Interviewer: The target is RNA 2',3'-cyclic phosphodiesterase from Jeotgalibacillus: MQLEALEMSNPHYFIAAELPADVKEKIEKQKKQWSEKFKFKQWTHMEDLHITLAFLGAADEKEIEQYQRYLKEKIPELPAADLVIERTDYFGREANPRIFWIGPKDELGLQTLYNLVQQIVAKAGGTTEKRPYRPHITLAKKWIGNETFQLPESIQAIDFTVSSVALYRIHPAESPKYEVVARFMMQQ

The starting minibinder is: DDDFDFDFSDFDDSDDGEEAEEYFQELHEYFPGSKYLYAVYKALRSGKISPEEALELLDDIFYP

This is the structural model for those sequences.
């Protein structure tokens, strides 16, 4: 199903914390093992793994330039954040979830970054989200097994540092489908 | 924000239809006033897309 079916003409974008390459490889190893026993319709491509900070939706060139300007100015002011990924969880129905994901047990390392990005979205004229922040890395979408999904207890802990934020453009018909439009390094 | 409640009172009783209704309610709570939710809802209720197509669109829009 293409986003164009909704009669929305502009490309869609989001802002996310990037994962280091070695972290993506560690996640990919576990994801491959899970993909052998869990029946999901779609598994996230290794290169598409990320932690979403803001959904932007459809945006024109002027809006994207404005986001880039604010991100370039503000992201370098924040220190890199250390994270431990070890939690497994889901969105949707417990027995047959829509989204299977992993994340940190607590979000304190990301909360300041998330708040800054939400402020940038508001300042650029976008609509900010009204929900408690729940950082996650999506592994798979749409359970299609005939059996009840059994959520794994945890993932082997992965320690890493978030040191960069990216503005992504979505290409719905491709795999991998997320293009880095611009990258912004945090303070080291 | 238009506080529009999604009307599913005469909607598809299939499992996919019930799941779509639940997902819309959940996403509405998280993204109140989202024009993307309204767009998918309109396509679903007009018959342009099925409940499963709506669910997949919502996954892709809100959980990139």
């Amino acid at each position: 199903m293409q986003l164009e079916a909704l009669e929305m003409s502009n490309p869609h974008y989001f802002i996310a914390a990037e994962l280091p390459a070695d972290v993506k490889e560690k996640i990919e190893k576990q994801k491959k093992q899970w993909s052998e026993k869990f029946k999901f319709k779609q598994w996230t491509h290794m290169e598409d793994l990320h932690i979403t900070l803001a959904f932007l939706g459809a945006a024109d060139e002027k809006e994207i330039e404005q986001y880039q300007r604010y991100l370039k100015e503000k992201i370098p002011e924040l220190p890199a954040a250390d994270l431990v990924i070890e939690r497994t969880d889901y969105f949707g129905r417990e027995a047959n979830p829509r989204i299977f994901w992993i994340g940190p047990k607590d979000e304190l390392g990301l909360q300041t970054l998330y708040n800054l990005v939400q402020q940038i979205v508001a300042k650029a004229g976008g609509t900010t989200e009204k929900r408690p922040y729940r950082p996650h890395i999506t592994l798979a979408k749409k359970w299609i097994g005939n059996e009840t999904f059994q959520l794994p207890e945890s993932i082997q802990a992965i320690d890493f540092t978030v040191s960069s934020v990216a503005l992504y453009r979505i290409h719905p018909a491709e795999s991998p489908k997320y293009e880095v439009v611009a990258r912004f390094m945090m303070q080291q | 924000d238009d506080d529009f409640d999604f009307d599913f009172s005469d909607f598809d009783d299939s499992d996919d239809g019930e799941e779509a209704e639940e997902y819309f309610q959940e996403l509405h709570e998280y993204f109140p006033g989202s024009k993307y939710l309204y767009a998918v809802y309109k396509a679903l209720r007009s018959g342009k897309i099925s409940p499963e197509e709506a669910l997949e669109l919502l996954d892709d829009i809100f959980y990139p």

Designer: All structures and effects on binding here are computed, not measured.

Interviewer: The binder's Y63, in its tail, rests against target F91 and I99 and hydrogen-bonds to K141 through its backbone. Would Y63H bind better or worse?

Designer: Worse than the starting design, our reference, in the prediction. Histidine keeps those contacts, so perhaps the smaller, more polar ring covers this hydrophobic patch less well.

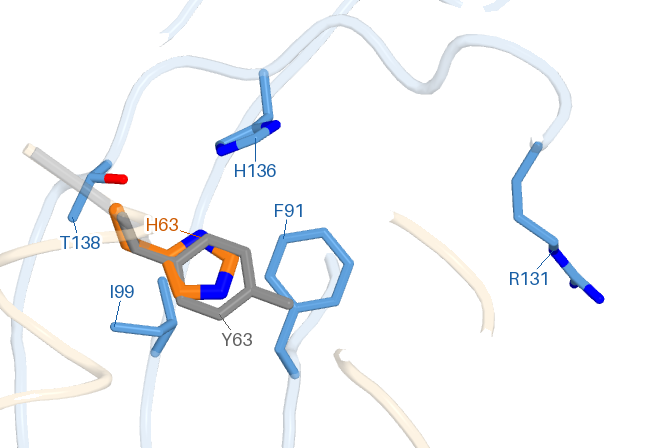
Y63H near target F91 and I99, with the old side chain gray, the new one orange and target residues blue. Dashes in these pictures mark polar contacts in a single prediction; the text counts only contacts that most of the models share.

Interviewer: Imagine changing only binder loop residue F31, which touches target E129. How would F31L compare?

Designer: Predicted affinity is much lower. Leucine only grazes target R131, the binder shifts, and two contacts with target R93 disappear. A flat ring may help seat this loop.

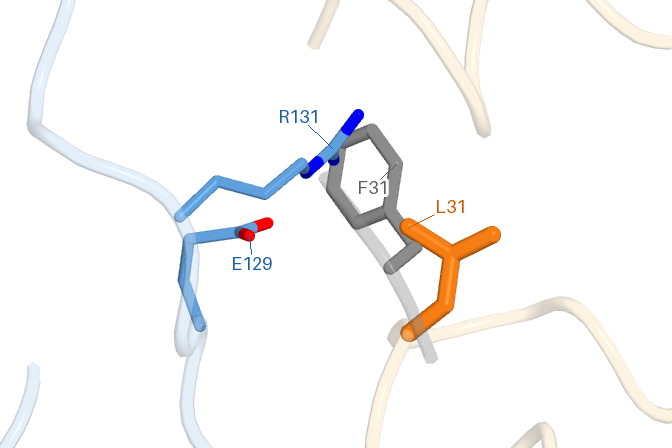
F31L beside target E129 and R131.

Interviewer: Could E19D/Y36A/L55M boost binding? In the binder's first helix, E19 meets target R93 and R98; in its second, Y36 meets M8, H12, F55, G57 and A58; in its third, L55 meets R98.

Designer: No, binding is predicted to fall. In a shifted pose, D19 pairs with target R93 and M55 retains R98, but A36 merely brushes L6 and H12. Losing the ring is a plausible cause, though it isn't isolated.

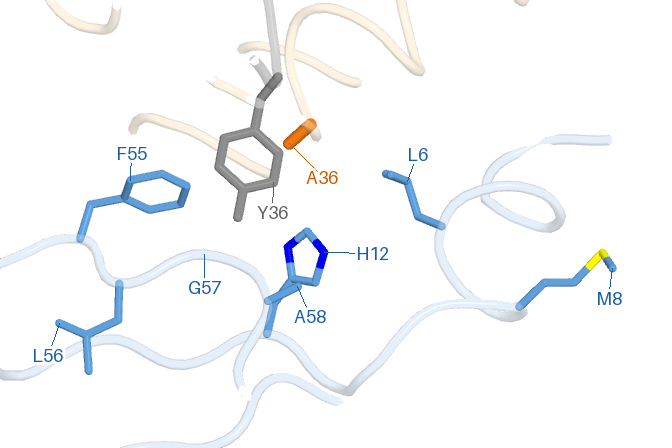
Y36A among target M8, H12, F55 and G57.

Interviewer: Would F31Y, at that loop contact with target E129, give me a better binder?

Designer: Yes, it is predicted to, and it becomes the reference. Tyrosine keeps the E129 contact, while binder Y63 gains a hydrogen bond to target R134. A ring with a hydroxyl probably suits these charged surroundings.

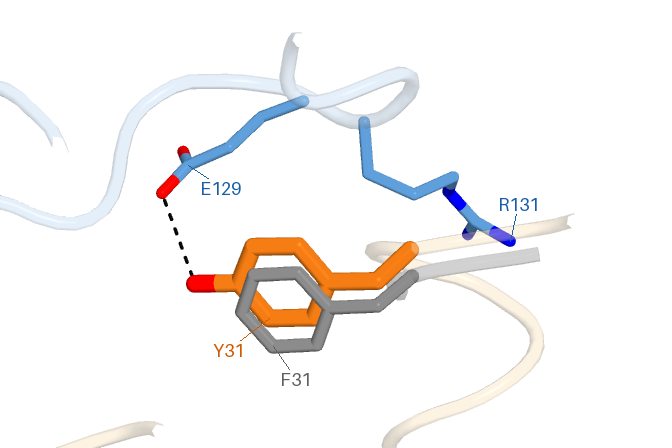
F31Y beside target E129 and R131.

Interviewer: Binder E19 lies against target R93 and forms a salt bridge with R98. Which way does E19Y shift affinity?

Designer: Sharply downward, in the prediction. Tyrosine finds no stable partner, the pose moves, and binder D15 and E22 lose their bridges to target R93. The acid seems to help position this helix here.

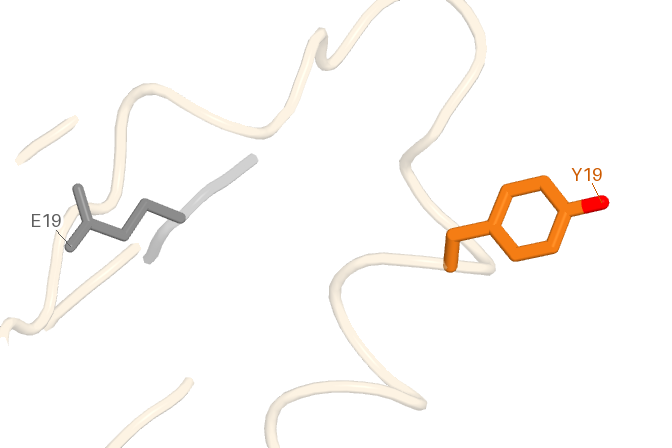
E19Y, with the old binder laid onto the new pose.

Interviewer: On the first helix, D15 and E22 pair with target R93, and Y23 touches target G92 and R98. Would D15E/E22Q/Y23Q bind better or worse?

Designer: It is predicted to be far worse, with no reliable placement on the target. Losing a charge and a ring beside the arginines could explain that, but I can't separate the substitutions.

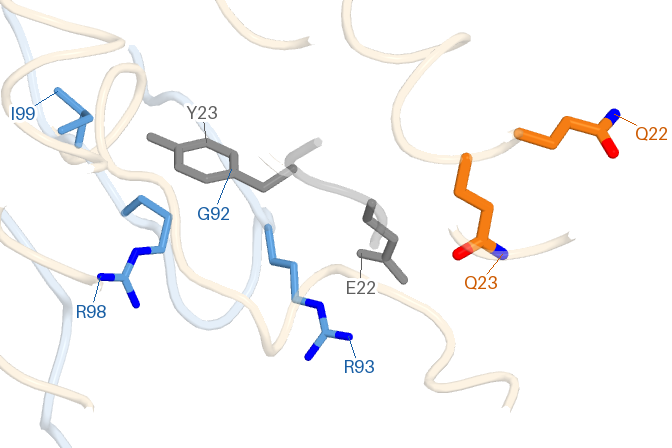
E22Q/Y23Q laid onto the earlier pose, near target G92, R93 and R98.

Interviewer: Third-helix D59 sits against target R98 and I99, forming a salt bridge with the arginine. How would D59T alone compare?

Designer: Expected affinity is much lower, and the binding mode becomes uncertain. Threonine removes the charge and branches near the backbone, which helices tend to dislike; either could matter.

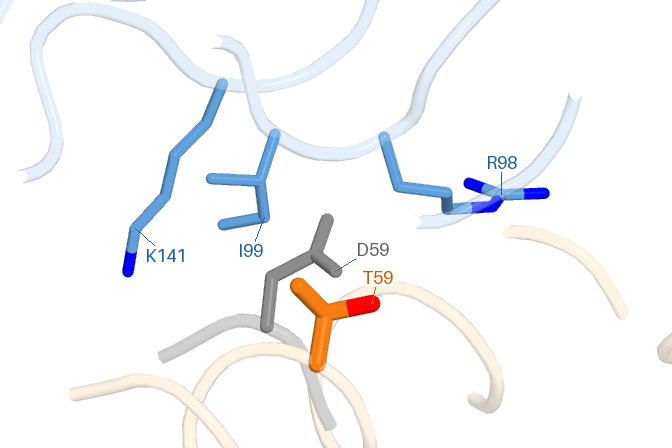
D59T near target R98, I99 and K141.

Interviewer: Could I49Q/D59W/D60E strengthen binding? Besides D59 at target R98, it changes loop residue I49, which skims target A5, and D60, which pairs with target K141.

Designer: No, predicted binding drops steeply. Q49 has no lasting contact, E60 keeps its bridge, and W59 spreads over target F91, G92, R98 and I99. The extra packing may not repay the lost salt bridge, consistent with D59T.

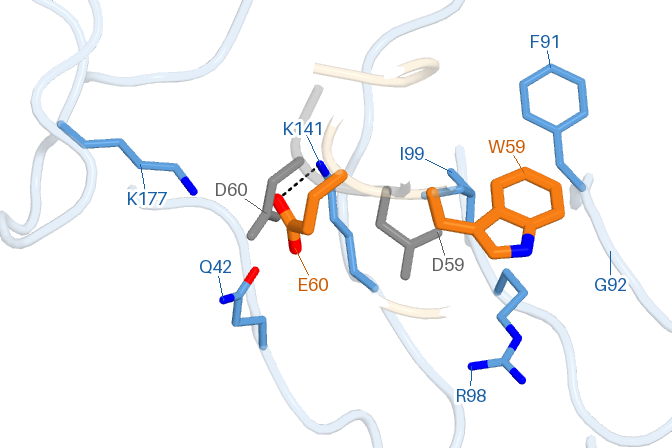
D59W/D60E near target F91, R98, I99 and K141.

Interviewer: Along the first helix, D15 pairs with target R93, E18 hardly reaches it, and Y30 leans on target R131 and R134. Would D15K/E18D/Y30L make a better binder?

Designer: No, a worse one by prediction. K15 and D18 only graze R93, while L30 retains R131 and makes a backbone hydrogen bond with target K130. Placing lysine near arginine may contribute.

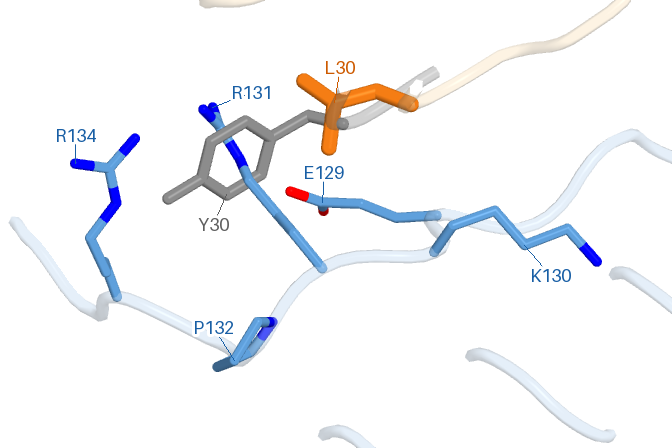
Y30L near target K130, R131 and R134.

Interviewer: Binder Y31 touches target E129, binder L55 touches R98, and binder L57 touches M1, L3 and L6. Which way does Y31Q/L55G/L57I move affinity?

Designer: Far downward, as modelled, leaving no dependable pose. Ring loss, a helix loosened by glycine, or altered packing at position 57 might each play a part.

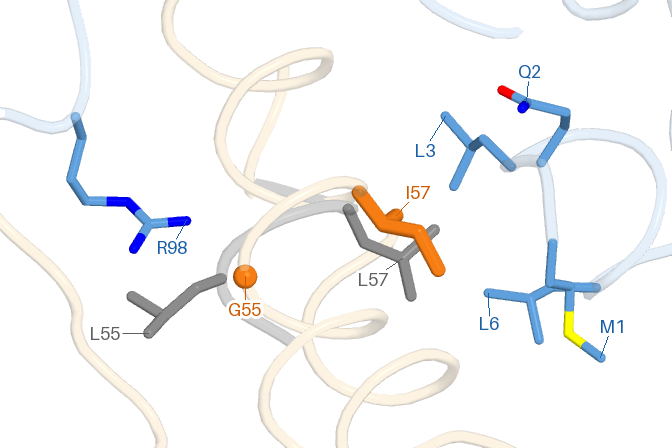
L55G/L57I near target M1, L3, L6 and R98.

Interviewer: Would L55I alone, at the third helix's contact with target R98, bind better or worse?

Designer: Far worse, the prediction says, and there are no trustworthy contacts to interpret. Size and hydrophobicity hardly change, so I suspect isoleucine's branching disturbs the helix or its packing.

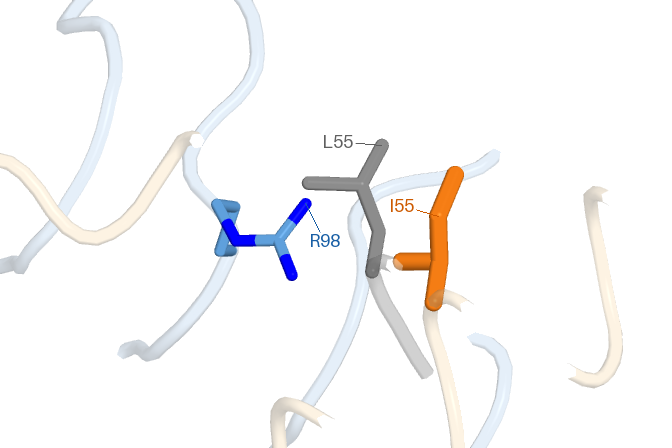
L55I beside target R98.

Interviewer: Imagine E29W/Y31H/L55D. First-helix E29 forms a salt bridge with target R131, while Y31 and L55 meet target E129 and R98 respectively. How would affinity compare?

Designer: It is computed to be much lower, without a settled pose. Aspartate might seem suited to R98, but position 55 may need leucine's shape. The lost bridge and changed ring are also suspects.

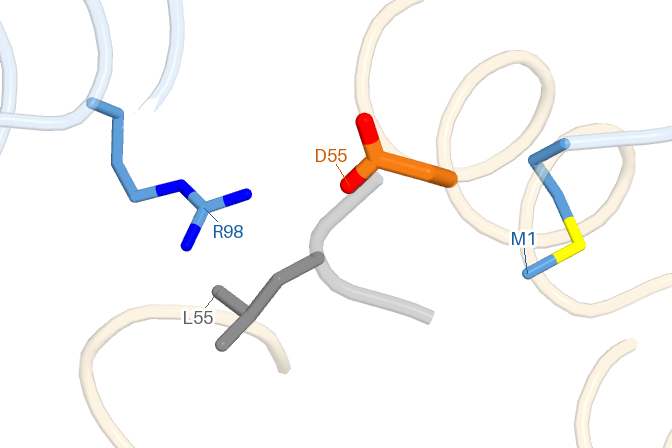
L55D laid onto the earlier pose, near target M1 and R98.

Interviewer: Second-helix A39 only just reaches target L6 and M8. Could A39I boost binding?

Designer: No, it is expected to weaken it greatly, and no convincing complex emerges. Despite the hydrophobic neighbours, there may be room only for a small side chain.

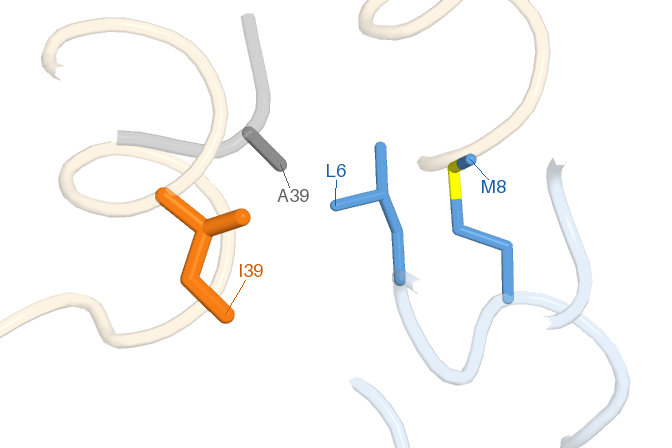
A39I beside target L6 and M8.

Interviewer: P32, in the binder's loop, rests on target K130. Would P32T be a better choice?

Designer: No, it is predicted to bind far worse. Threonine holds no consistent contact, and binder Y30 moves from target R134 toward K130 and P132. Proline's rigidity probably helps shape the loop.

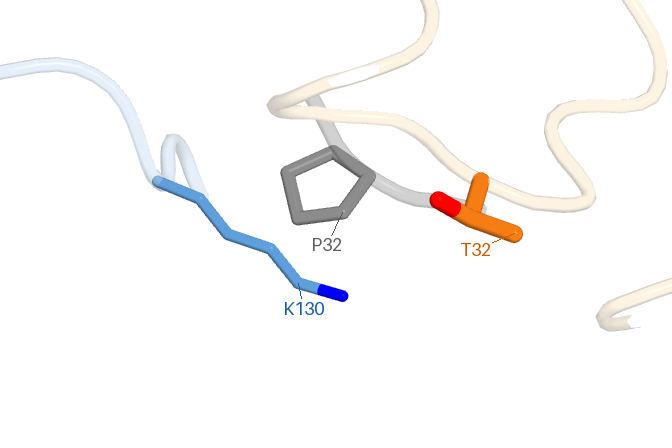
P32T beside target K130.

Interviewer: Which way does E19Y/E52K/I61Y shift affinity? E19 meets target R93 and R98. On the third helix, E52 bridges to target R98 and K142, and I61 touches target L3 and F55.

Designer: Upward, in the prediction, so this becomes the reference. Y19 lies against target R93 and R98 and hydrogen-bonds to the backbones of R93, N96 and R98. K52 rests on target K142, and Y61 covers target H12, F55 and G57.

Since E19Y fares badly alone, its companions apparently change what fits. Perhaps removing E52's bridge frees R98 to accommodate the ring, or Y61 steadies the pose. No single substitution can take the credit.

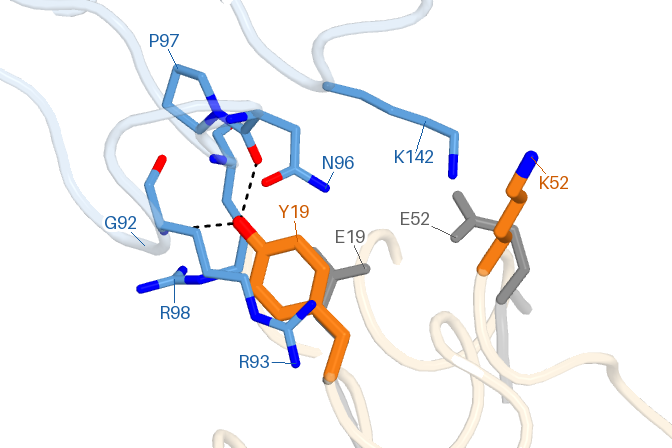
E19Y/E52K near target R93, N96, R98 and K142.

Interviewer: Binder K52 touches target K142, while loop residue D5 and second-helix S46 have no regular target partner. Would D5E/S46D/K52E bind better or worse?

Designer: Worse, as predicted, even though E52 regains its bridges to target R98 and K142. Binder E56 loses its packing against K142, and binder D59 its backbone bond to K141. The bridges may compete with neighbouring contacts, though the other substitutions in this round could also hurt.

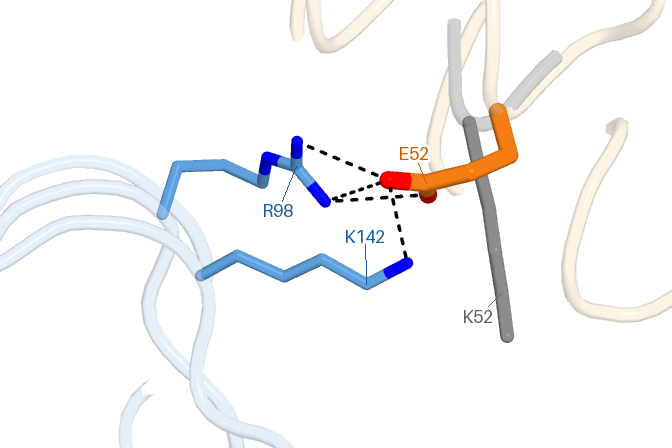
K52E beside target R98 and K142.

Interviewer: Second-helix Y36 sits against target M8 and H12. How would Y36F alone compare?

Designer: Predicted affinity is much lower. Phenylalanine keeps M8 but loses H12. Only the hydroxyl is removed, so it probably helps seat the ring beside that histidine.

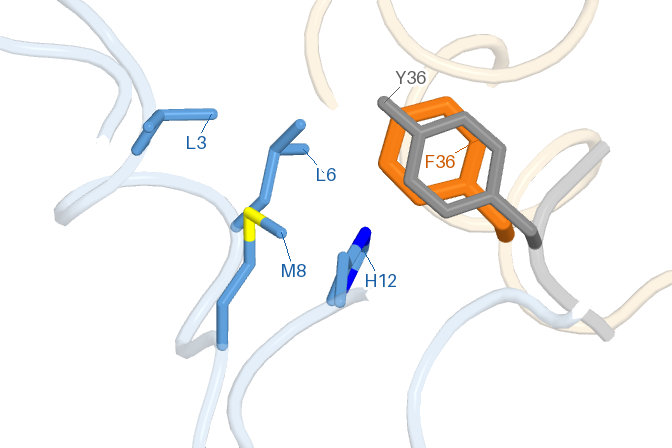
Y36F near target L6, M8 and H12.

Interviewer: Which design comes out best overall?

Designer: The one carrying E19Y/F31Y/E52K/I61Y, which has a confidently modelled interface and is predicted to bind far better than the start: DDDFDFDFSDFDDSDDGEYAEEYFQELHEYYPGSKYLYAVYKALRSGKISPKEALELLDDYFYP

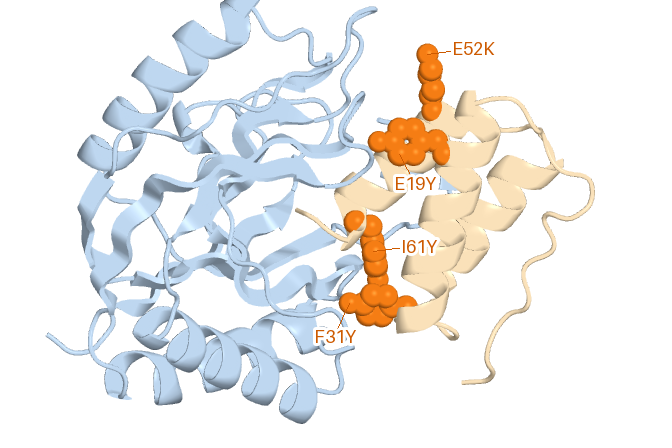
The final complex, with the target pale blue, the binder pale orange and side chains that differ from the start as orange spheres.

Interviewer: What does this target want from a binder?

Designer: The predictions favor acids facing its basic residues: binder D15 and E22 at target R93, E56 at K41 and K142, D59 at R98, and D60 at K141. Of these, D59 has the most direct support.

They also favor tyrosines, which can both pack and hydrogen-bond: binder Y19 and Y23 at target R98, Y30 and Y31 around K130 and R131, Y36 and Y61 by H12, and Y63 on F91 and I99. Y19 is favored only in the company of K52 and Y61. Binder L57 and P64 add nonpolar contacts, while P32, a small A39 and L55 seem to preserve shape.

They argue against dropping the ring at 31, the hydroxyl at 36 or the charge at 59, and against isoleucine at 39 or 55. Nor do they reward every added acid, even one that forms salt bridges.